Shaping a minibinder for a methionine-rich surface

A patch of methionine, phenylalanine and proline poses an awkward chemical problem. Such side chains are favorable to bury, but they offer little directional bonding to hold a partner in place, and methionine readily changes shape. Our target, an SRPBCC family protein from Bacteroidota, presents such a patch across a helix, a short strand and neighboring loops. The binder is a helical miniprotein of 78 residues. All structures and binding effects described here are computed predictions, not laboratory measurements.

Target sequence: MNIETNHQLINANQEEVYNFLMDMNNFKQLFPQDKIDNWESTKENCTMKVKSMGSFGLKRVASTANSLIYLDSYGKTPFKFTLNIFLSEKESNSCETYLVFEGDINPFMKMMIEKPLSDFFNSLVKRLAKIHL

Starting binder: SELDQQMEGMTDGQKYIFLIRRLKALKSALKNTQRELAQIDPAEGNMITFLKFLIRRAKALIPETKRKIAETKVELAQ

The two are predicted to dock like this:
């Protein structure tokens, strides 16, 4: 199963957005607080309980400076997945950002979770655009 | 809606076939997920929570799909 979020324009340069996202303690700000419990994080990983769905984790496994952040599923997670963050500079003071989720998910499960996951990841980039960096 | 977005650009005939296949797949997914939940080790708390979520999703999607089938059937008759 593959999900690509909307490509979100951020009012910050590529390096500022990249540095913000490289500290996974900052990811807490990207999630709706009324839907997340048991948040724990370091610079390199995070875990949380997504209400109604269960516990999920993310860890950074690689990066390319200013352009790409590669995340894998981490810890207690119902299924294996990757979540990659793509950044590109649009103007000297703006950055286009989107996420690509890839999960090992059978067709039956896909029908039930694709929309909730897509909404979840799209809200992440939307909230990123609202943060003053 | 989620379902309207998936059917964007389809004819009414294409929508009807899509919805019938979707309903059959949702019913199968519900049955298989309920079986998995019944067989899972009770200590698998996070997986149990996730399977219960999948069951709730399937139970919500089935009547939505049935309503869209009925609506599309009316459109095909016109």
């Amino acid at each position: 199963m593959n999900i690509e979020t909307n490509h979100q324009l951020i009012n910050a340069n590529q390096e500022e957005v990249y540095n913000f996202l490289m500290d996974m303690n900052n990811f807490k700000q990207l999630f709706p607080q009324d839907k997340i419990d048991n948040w724990e994080s370091t610079k390199e990983n995070c875990t949380m309980k997504v209400k109604s769905m269960g516990s999920f984790g993310l860890k950074r496994v690689a990066s390319t400076a200013n352009s790409l952040i590669y995340l894998d599923s981490y810890g207690k997670t119902p299924f294996k997945f990757t979540l990659n963050i793509f950044l590109s500079e649009k103007e000297s003071n703006s950055c286009e950002t989107y996420l690509v989720f890839e999960g090992d998910i059978n067709p039956f499960m896909k029908m039930m979770i694709e929309k909730p996951l897509s909404d979840f990841f799209n809200s992440l980039v939307k909230r990123l655009a609202k943060i003053h960096l | 809606s989620e379902l309207d977005q998936q059917m964007e650009g389809m004819t009414d005939g294409q929508k009807y076939i899509f919805l019938i296949r979707r309903l059959k797949a949702l019913k199968s997914a519900l049955k298989n997920t309920q079986r998995e939940l019944a067989q899972i080790d009770p200590a698998e708390g996070n997986m149990i929570t996730f399977l219960k979520f999948l069951i709730r999703r399937a139970k919500a999607l089935i009547p939505e799909t049935k309503r869209k089938i009925a609506e599309t059937k009316v459109e095909l008759a016109q």

At the start, binder helix 3 lays F50, F53 and L54 against the patch, while its N46, R56 and R57 hydrogen-bond to the target backbone at S55, S52 and M112, respectively. Helix 2 covers target F108, M111 and M112, and helix 1 reaches target K115. Each trial is compared with the parent, meaning the best design so far.

Trial 1 makes A25Y/N46Q, and predicted affinity falls. On helix 2, tyrosine adds target F108 to alanine's contact with M111. On helix 3, glutamine keeps the backbone bond to target S55 and also reaches K76. These added contacts do not explain the loss, and both edits are dropped.

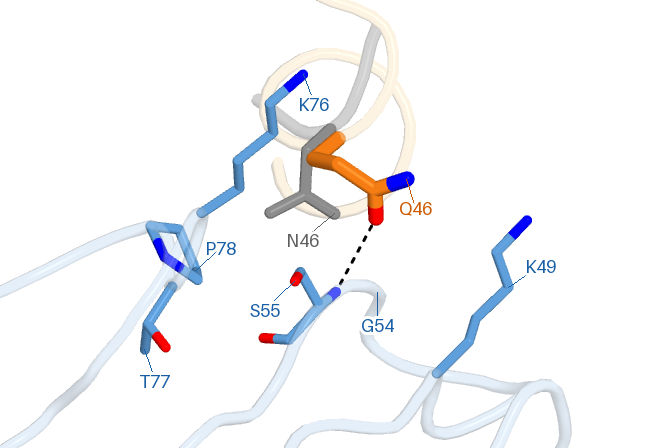
N46Q beside target S55 and K76, with the old side chain gray, the new one orange and target residues blue. Here and below, any dashes link polar atoms that lie close in one sampled model; the text follows the consensus of the predictions, so the two can differ.

Trial 2, I17E/N32K/M47Q/T49E, leaves predicted affinity about level. Binder E49 forms a salt bridge with target K49, and binder K32 settles against target F108. Position 47 still meets target P78, and position 17 has no lasting contact. Exposed salt bridges often barely repay the cost of displacing water, which may apply here. The parent stays.

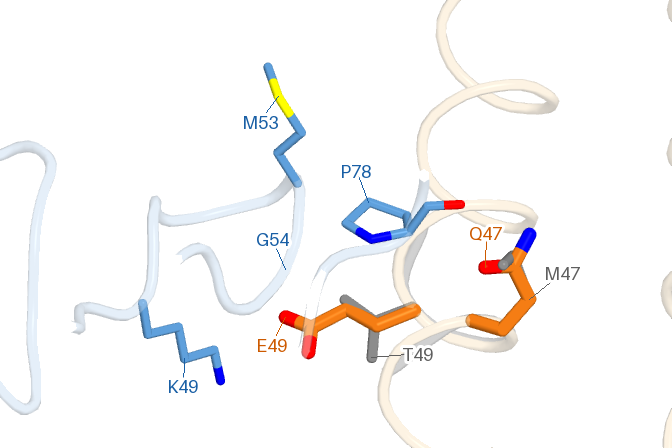
T49E and M47Q with target K49, M53, G54 and P78.

With E2I/T49I/F53I/L61G in trial 3, predicted affinity falls sharply. No reliable complex emerges, so there are no new contacts to read. The set removes the ring that lay against target S52, M53 and P116 and puts a flexible glycine in helix 3. Either could matter, and none of the edits is kept.

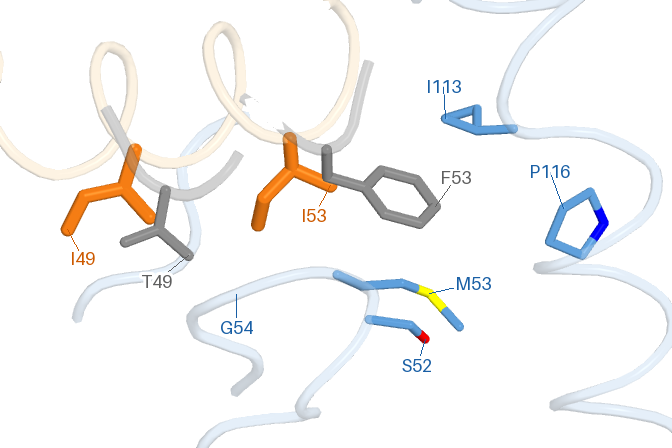
F53I and T49I near target S52, M53, G54 and P116.

Trial 4 tests E2Y alone, and predicted affinity rises. The glutamate on helix 1 rested against target K115. Tyrosine preserves that contact, lies along target E114 and hydrogen-bonds to it, while binder T49 closes on target G54. A neutral hydrogen-bond donor plausibly suits this acidic neighbor better than another negative charge. This variant becomes the parent.

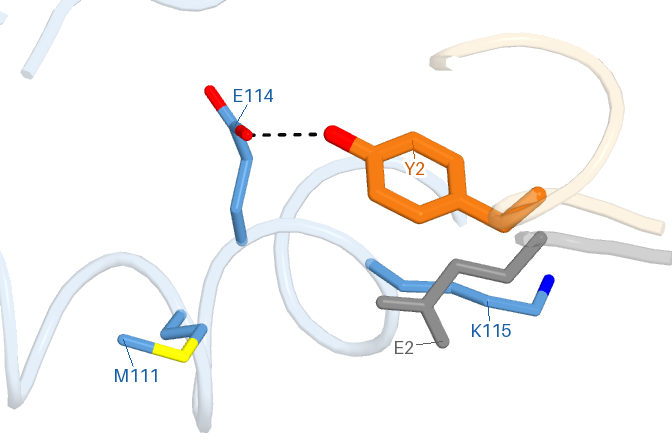
E2Y alongside target M111, E114 and K115.

Trial 5 introduces Q6N/T33E/F50W/F53Y, and predicted affinity falls steeply, leaving the parent in place. The variant cannot be positioned with confidence. Binder F50 had nestled among target P78, F79 and M109, where tryptophan may be too large, although the new charge at binder position 33, near target M112, is also a suspect.

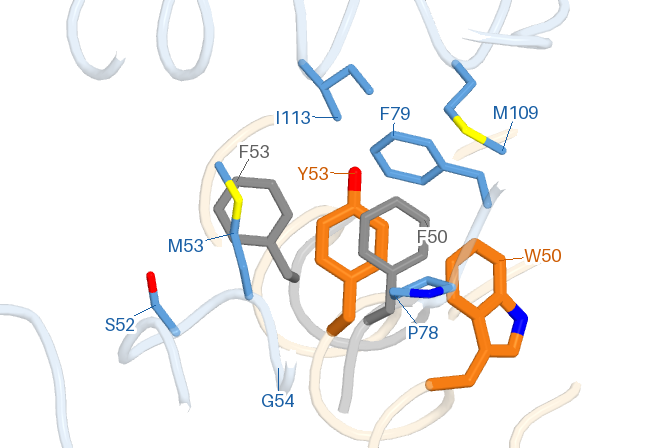
F53Y and F50W, overlaid on the parent's pose, with target S52, M53, P78, F79 and M109.

Trial 6 is the single edit R57I, and predicted affinity falls. Arginine on helix 3 does double duty: its long stem lies against target M112 and P116, and its polar tip bonds to the M112 backbone. Isoleucine retains only nonpolar contact with M112, and binder L61 also loses touch with that residue. The position seems to need both reach and a donor, so arginine stays.

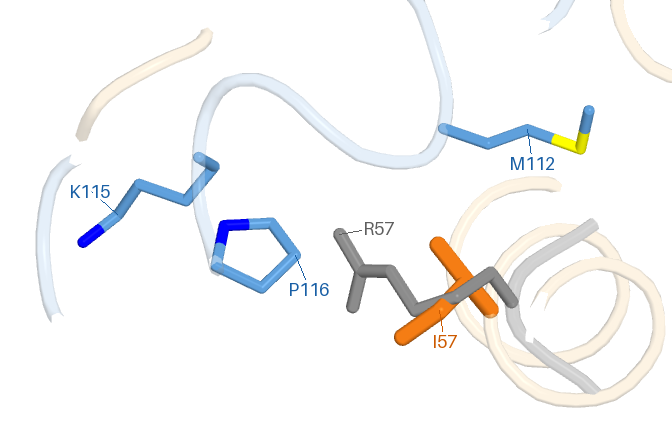
R57I next to target M112, K115 and P116.

Under L26F/F50Q/L54F/R57M in trial 7, predicted affinity falls a long way, and the binding geometry is uncertain. Glutamine puts a polar amide where a ring met target P78 and F79, and methionine cannot supply arginine's hydrogen bond. The new phenylalanines may also crowd the target's helical methionines. These possible causes cannot be separated, and the set is discarded.

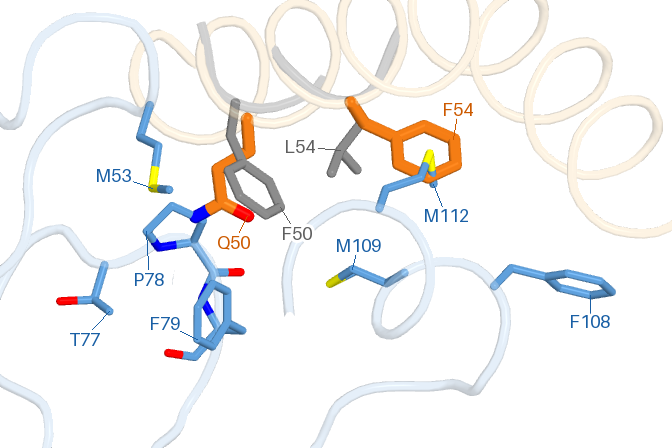
F50Q and L54F, overlaid on the parent's pose, among target P78, F79, M109 and M112.

Trial 8 combines L26K/A29V/T49V/L54Y, and predicted affinity again falls heavily, with no dependable complex. In the parent, L26 touches target M111, A29 touches F108, and L54 touches M109 and M112. Adding charge and bulk to this close nonpolar seam probably disrupts it. Nothing is carried forward.

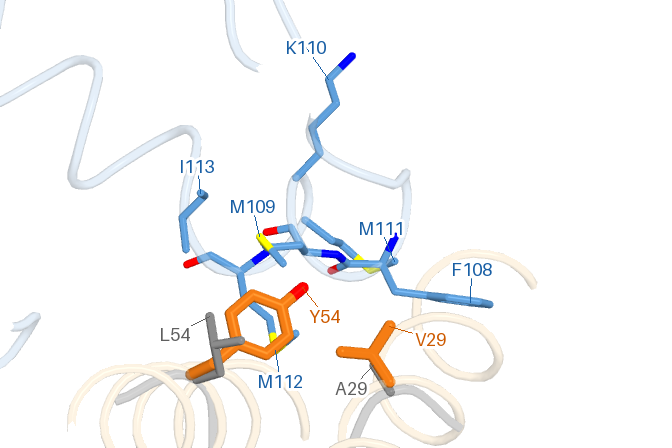
L54Y and A29V, overlaid on the parent's pose, facing target F108, M109 and M112.

For L26K/R57N, trial 9, the fall in predicted affinity is large. Lysine still contacts target M111, though its charge may sit poorly there. Asparagine keeps the bond to the target M112 backbone but lacks arginine's packing against M112 and P116. Binder L54 gains target I113, while binder F50 and L61 lose M109 and M112, respectively. Preserving the hydrogen bond is not enough for this pair, and the parent stands.

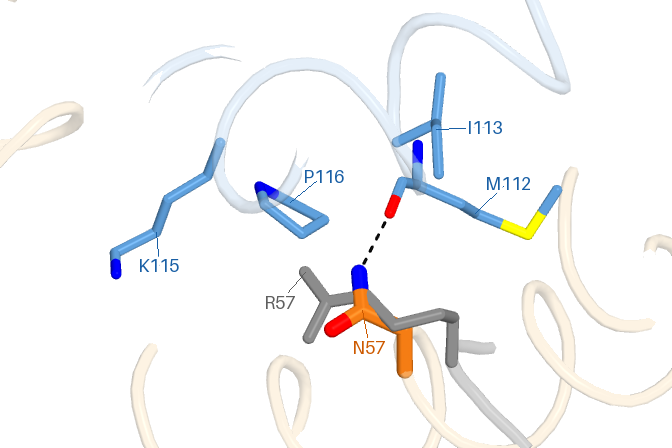
R57N with target M112, I113 and P116.

Trial 10 pairs A25V/R57F, and predicted affinity falls far below the parent's, so neither is kept. Valine meets target F108 and M111, as alanine does in the parent. Phenylalanine covers target M112 and P116 but cannot bond to the backbone, and binder L61 again parts from M112. This mirrors asparagine, with the packing retained and the bond lost.

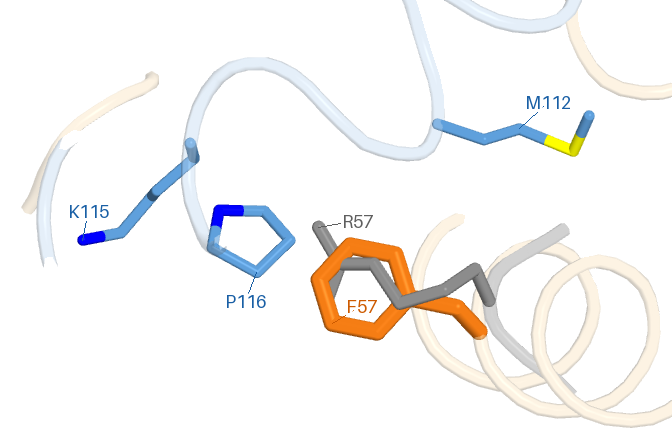
R57F beside target M112, K115 and P116.

In trial 11, A25V/T33Y, predicted affinity holds roughly steady. Valine keeps the same partners, and position 33 on helix 2, which only grazed target M112, now bonds to the backbone of target M109. The parent is unchanged, but the comparison is useful: valine appears tolerable, pointing to R57F as the likelier cause of the preceding loss.

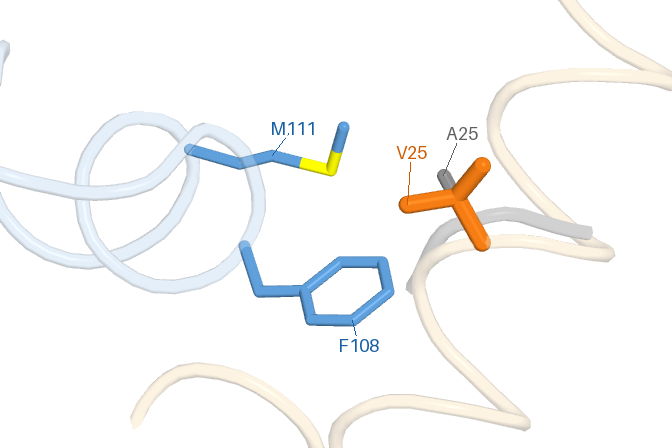
A25V against target F108 and M111.

Trial 12 applies Y2Q/S28Y/T49Y/R57V, and predicted affinity falls. Binder Y28 rests on target F108, and binder Y49 extends beyond target G54 to K49, K51 and M53, bonding to the K51 backbone. However, position 2 gives up target E114, and position 57 gives up P116 and its bond to M112. The losses apparently outweigh the gains, so the parent remains.

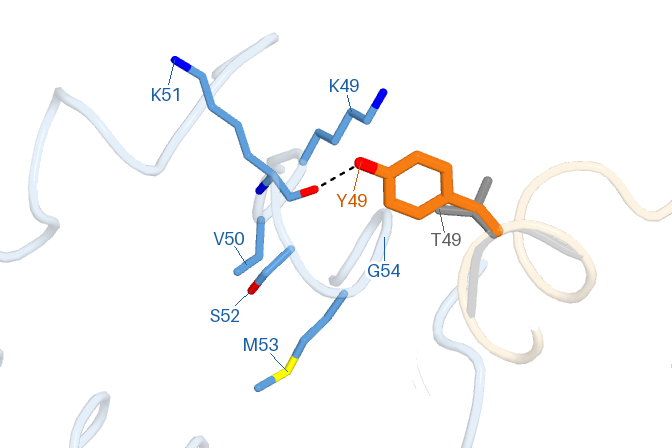
T49Y along target K49, K51, M53 and G54.

With R57V/A58L in trial 13, predicted affinity falls severely, and no trustworthy placement results. Both original helix 3 residues contact target M112. Valine removes the donor, and leucine may overfill the space that alanine occupied. The pair is set aside.

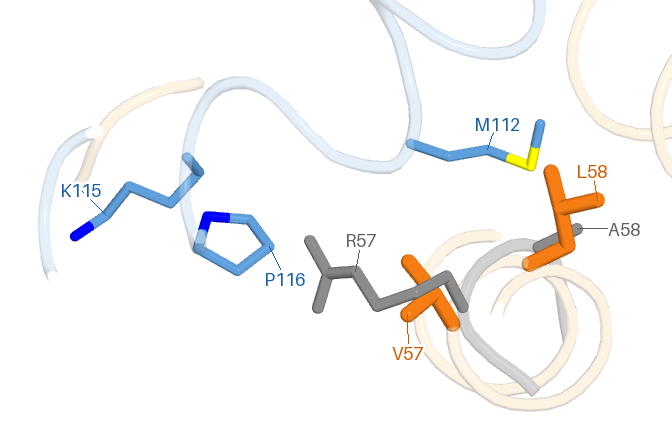
R57V and A58L near target M112 and P116.

Trial 14 makes A25L/L26G/F53L/L54E, and predicted affinity falls greatly, again without a credible complex. Glycine strips away the side chain that met target M111, while glutamate brings a charge to the spot facing target M109 and M112. Both are plausible liabilities, but no edit can be judged individually. The parent is retained.

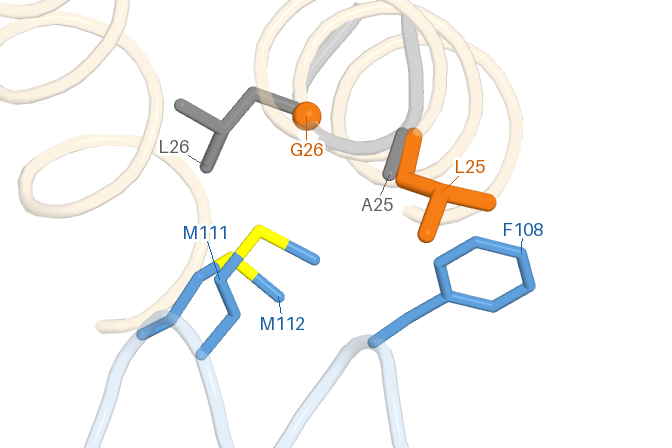
A25L and L26G, overlaid on the parent's pose, with target F108, M111 and M112.

Trial 15 tries A29G/F53Y, and predicted affinity rises. Glycine largely withdraws from target F108, which binder A58 now contacts, and tyrosine keeps phenylalanine's hold on target S52 and M53. Removing a methyl group may let the helices settle differently, but the contacts do not show which edit helps. Both enter the parent. Notice that F53Y also belonged to the losing set in trial 5.

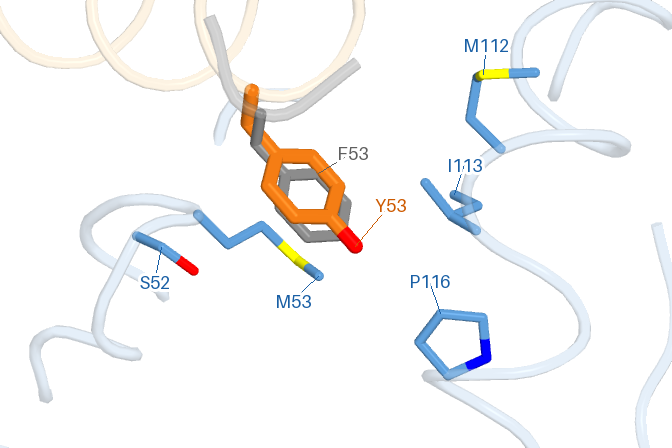
F53Y beside target S52, M53 and P116.

Trial 16 brings A25L/S28T/M47Q/L61A, and predicted affinity rises. Where the parent's alanine only brushes the target, L25 spans target P107, F108 and M111, and binder L26 gains M112. Binder Q47 keeps target P78, T28 makes no lasting contact, and A61 lets go of target M112. Fuller nonpolar coverage by leucine is a reasonable explanation, though it is not isolated. The whole set is adopted.

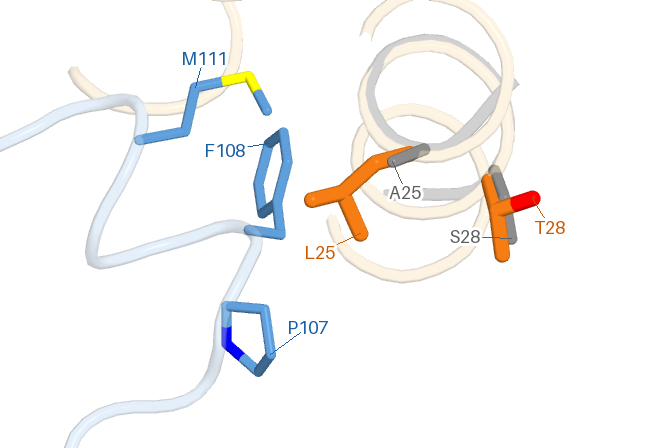
A25L and S28T with target P107, F108 and M111.

This last variant is the best overall, carrying E2Y/A25L/S28T/A29G/M47Q/F53Y/L61A. Its predicted affinity is far above that of the start, and its interface is modelled with confidence.

Final binder: SYLDQQMEGMTDGQKYIFLIRRLKLLKTGLKNTQRELAQIDPAEGNQITFLKYLIRRAKAAIPETKRKIAETKVELAQ

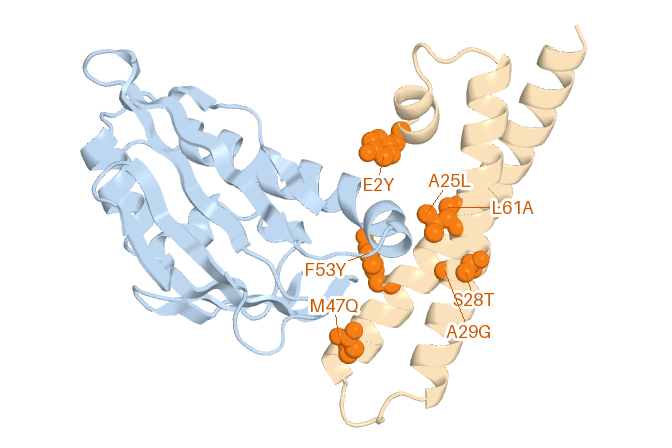
The whole final complex, with the target pale blue, the binder pale orange and side chains that differ from the start as orange spheres.

The predictions favor a nonpolar center on the binder. F50 sits among target M53, P78, F79, M109 and I113, while leucines at 25, 26 and 54 cover the target helix around F108, M111 and M112. The best design also has an aromatic ring at 53, against target S52 and M53, and small residues at 29 and 58.

Around that center, the predictions favor hydrogen-bond donors. The clearest case is binder R57, which combines packing with a bond to the target M112 backbone; every variant replacing it fares worse. Binder N46 and R56 also bond to the target backbone, though neither is tested alone. Tyrosine is preferred to glutamate at binder position 2, even though the final model retains only its contact with target K115.

The predictions argue against replacing R57 and, less firmly because the edits came in groups, against altering F50, putting charge or bulky rings at 26 or 54, or enlarging 29 or 58. Extra contacts from binder positions 32, 33 and 49 bring no evident predicted gain in the combinations tried.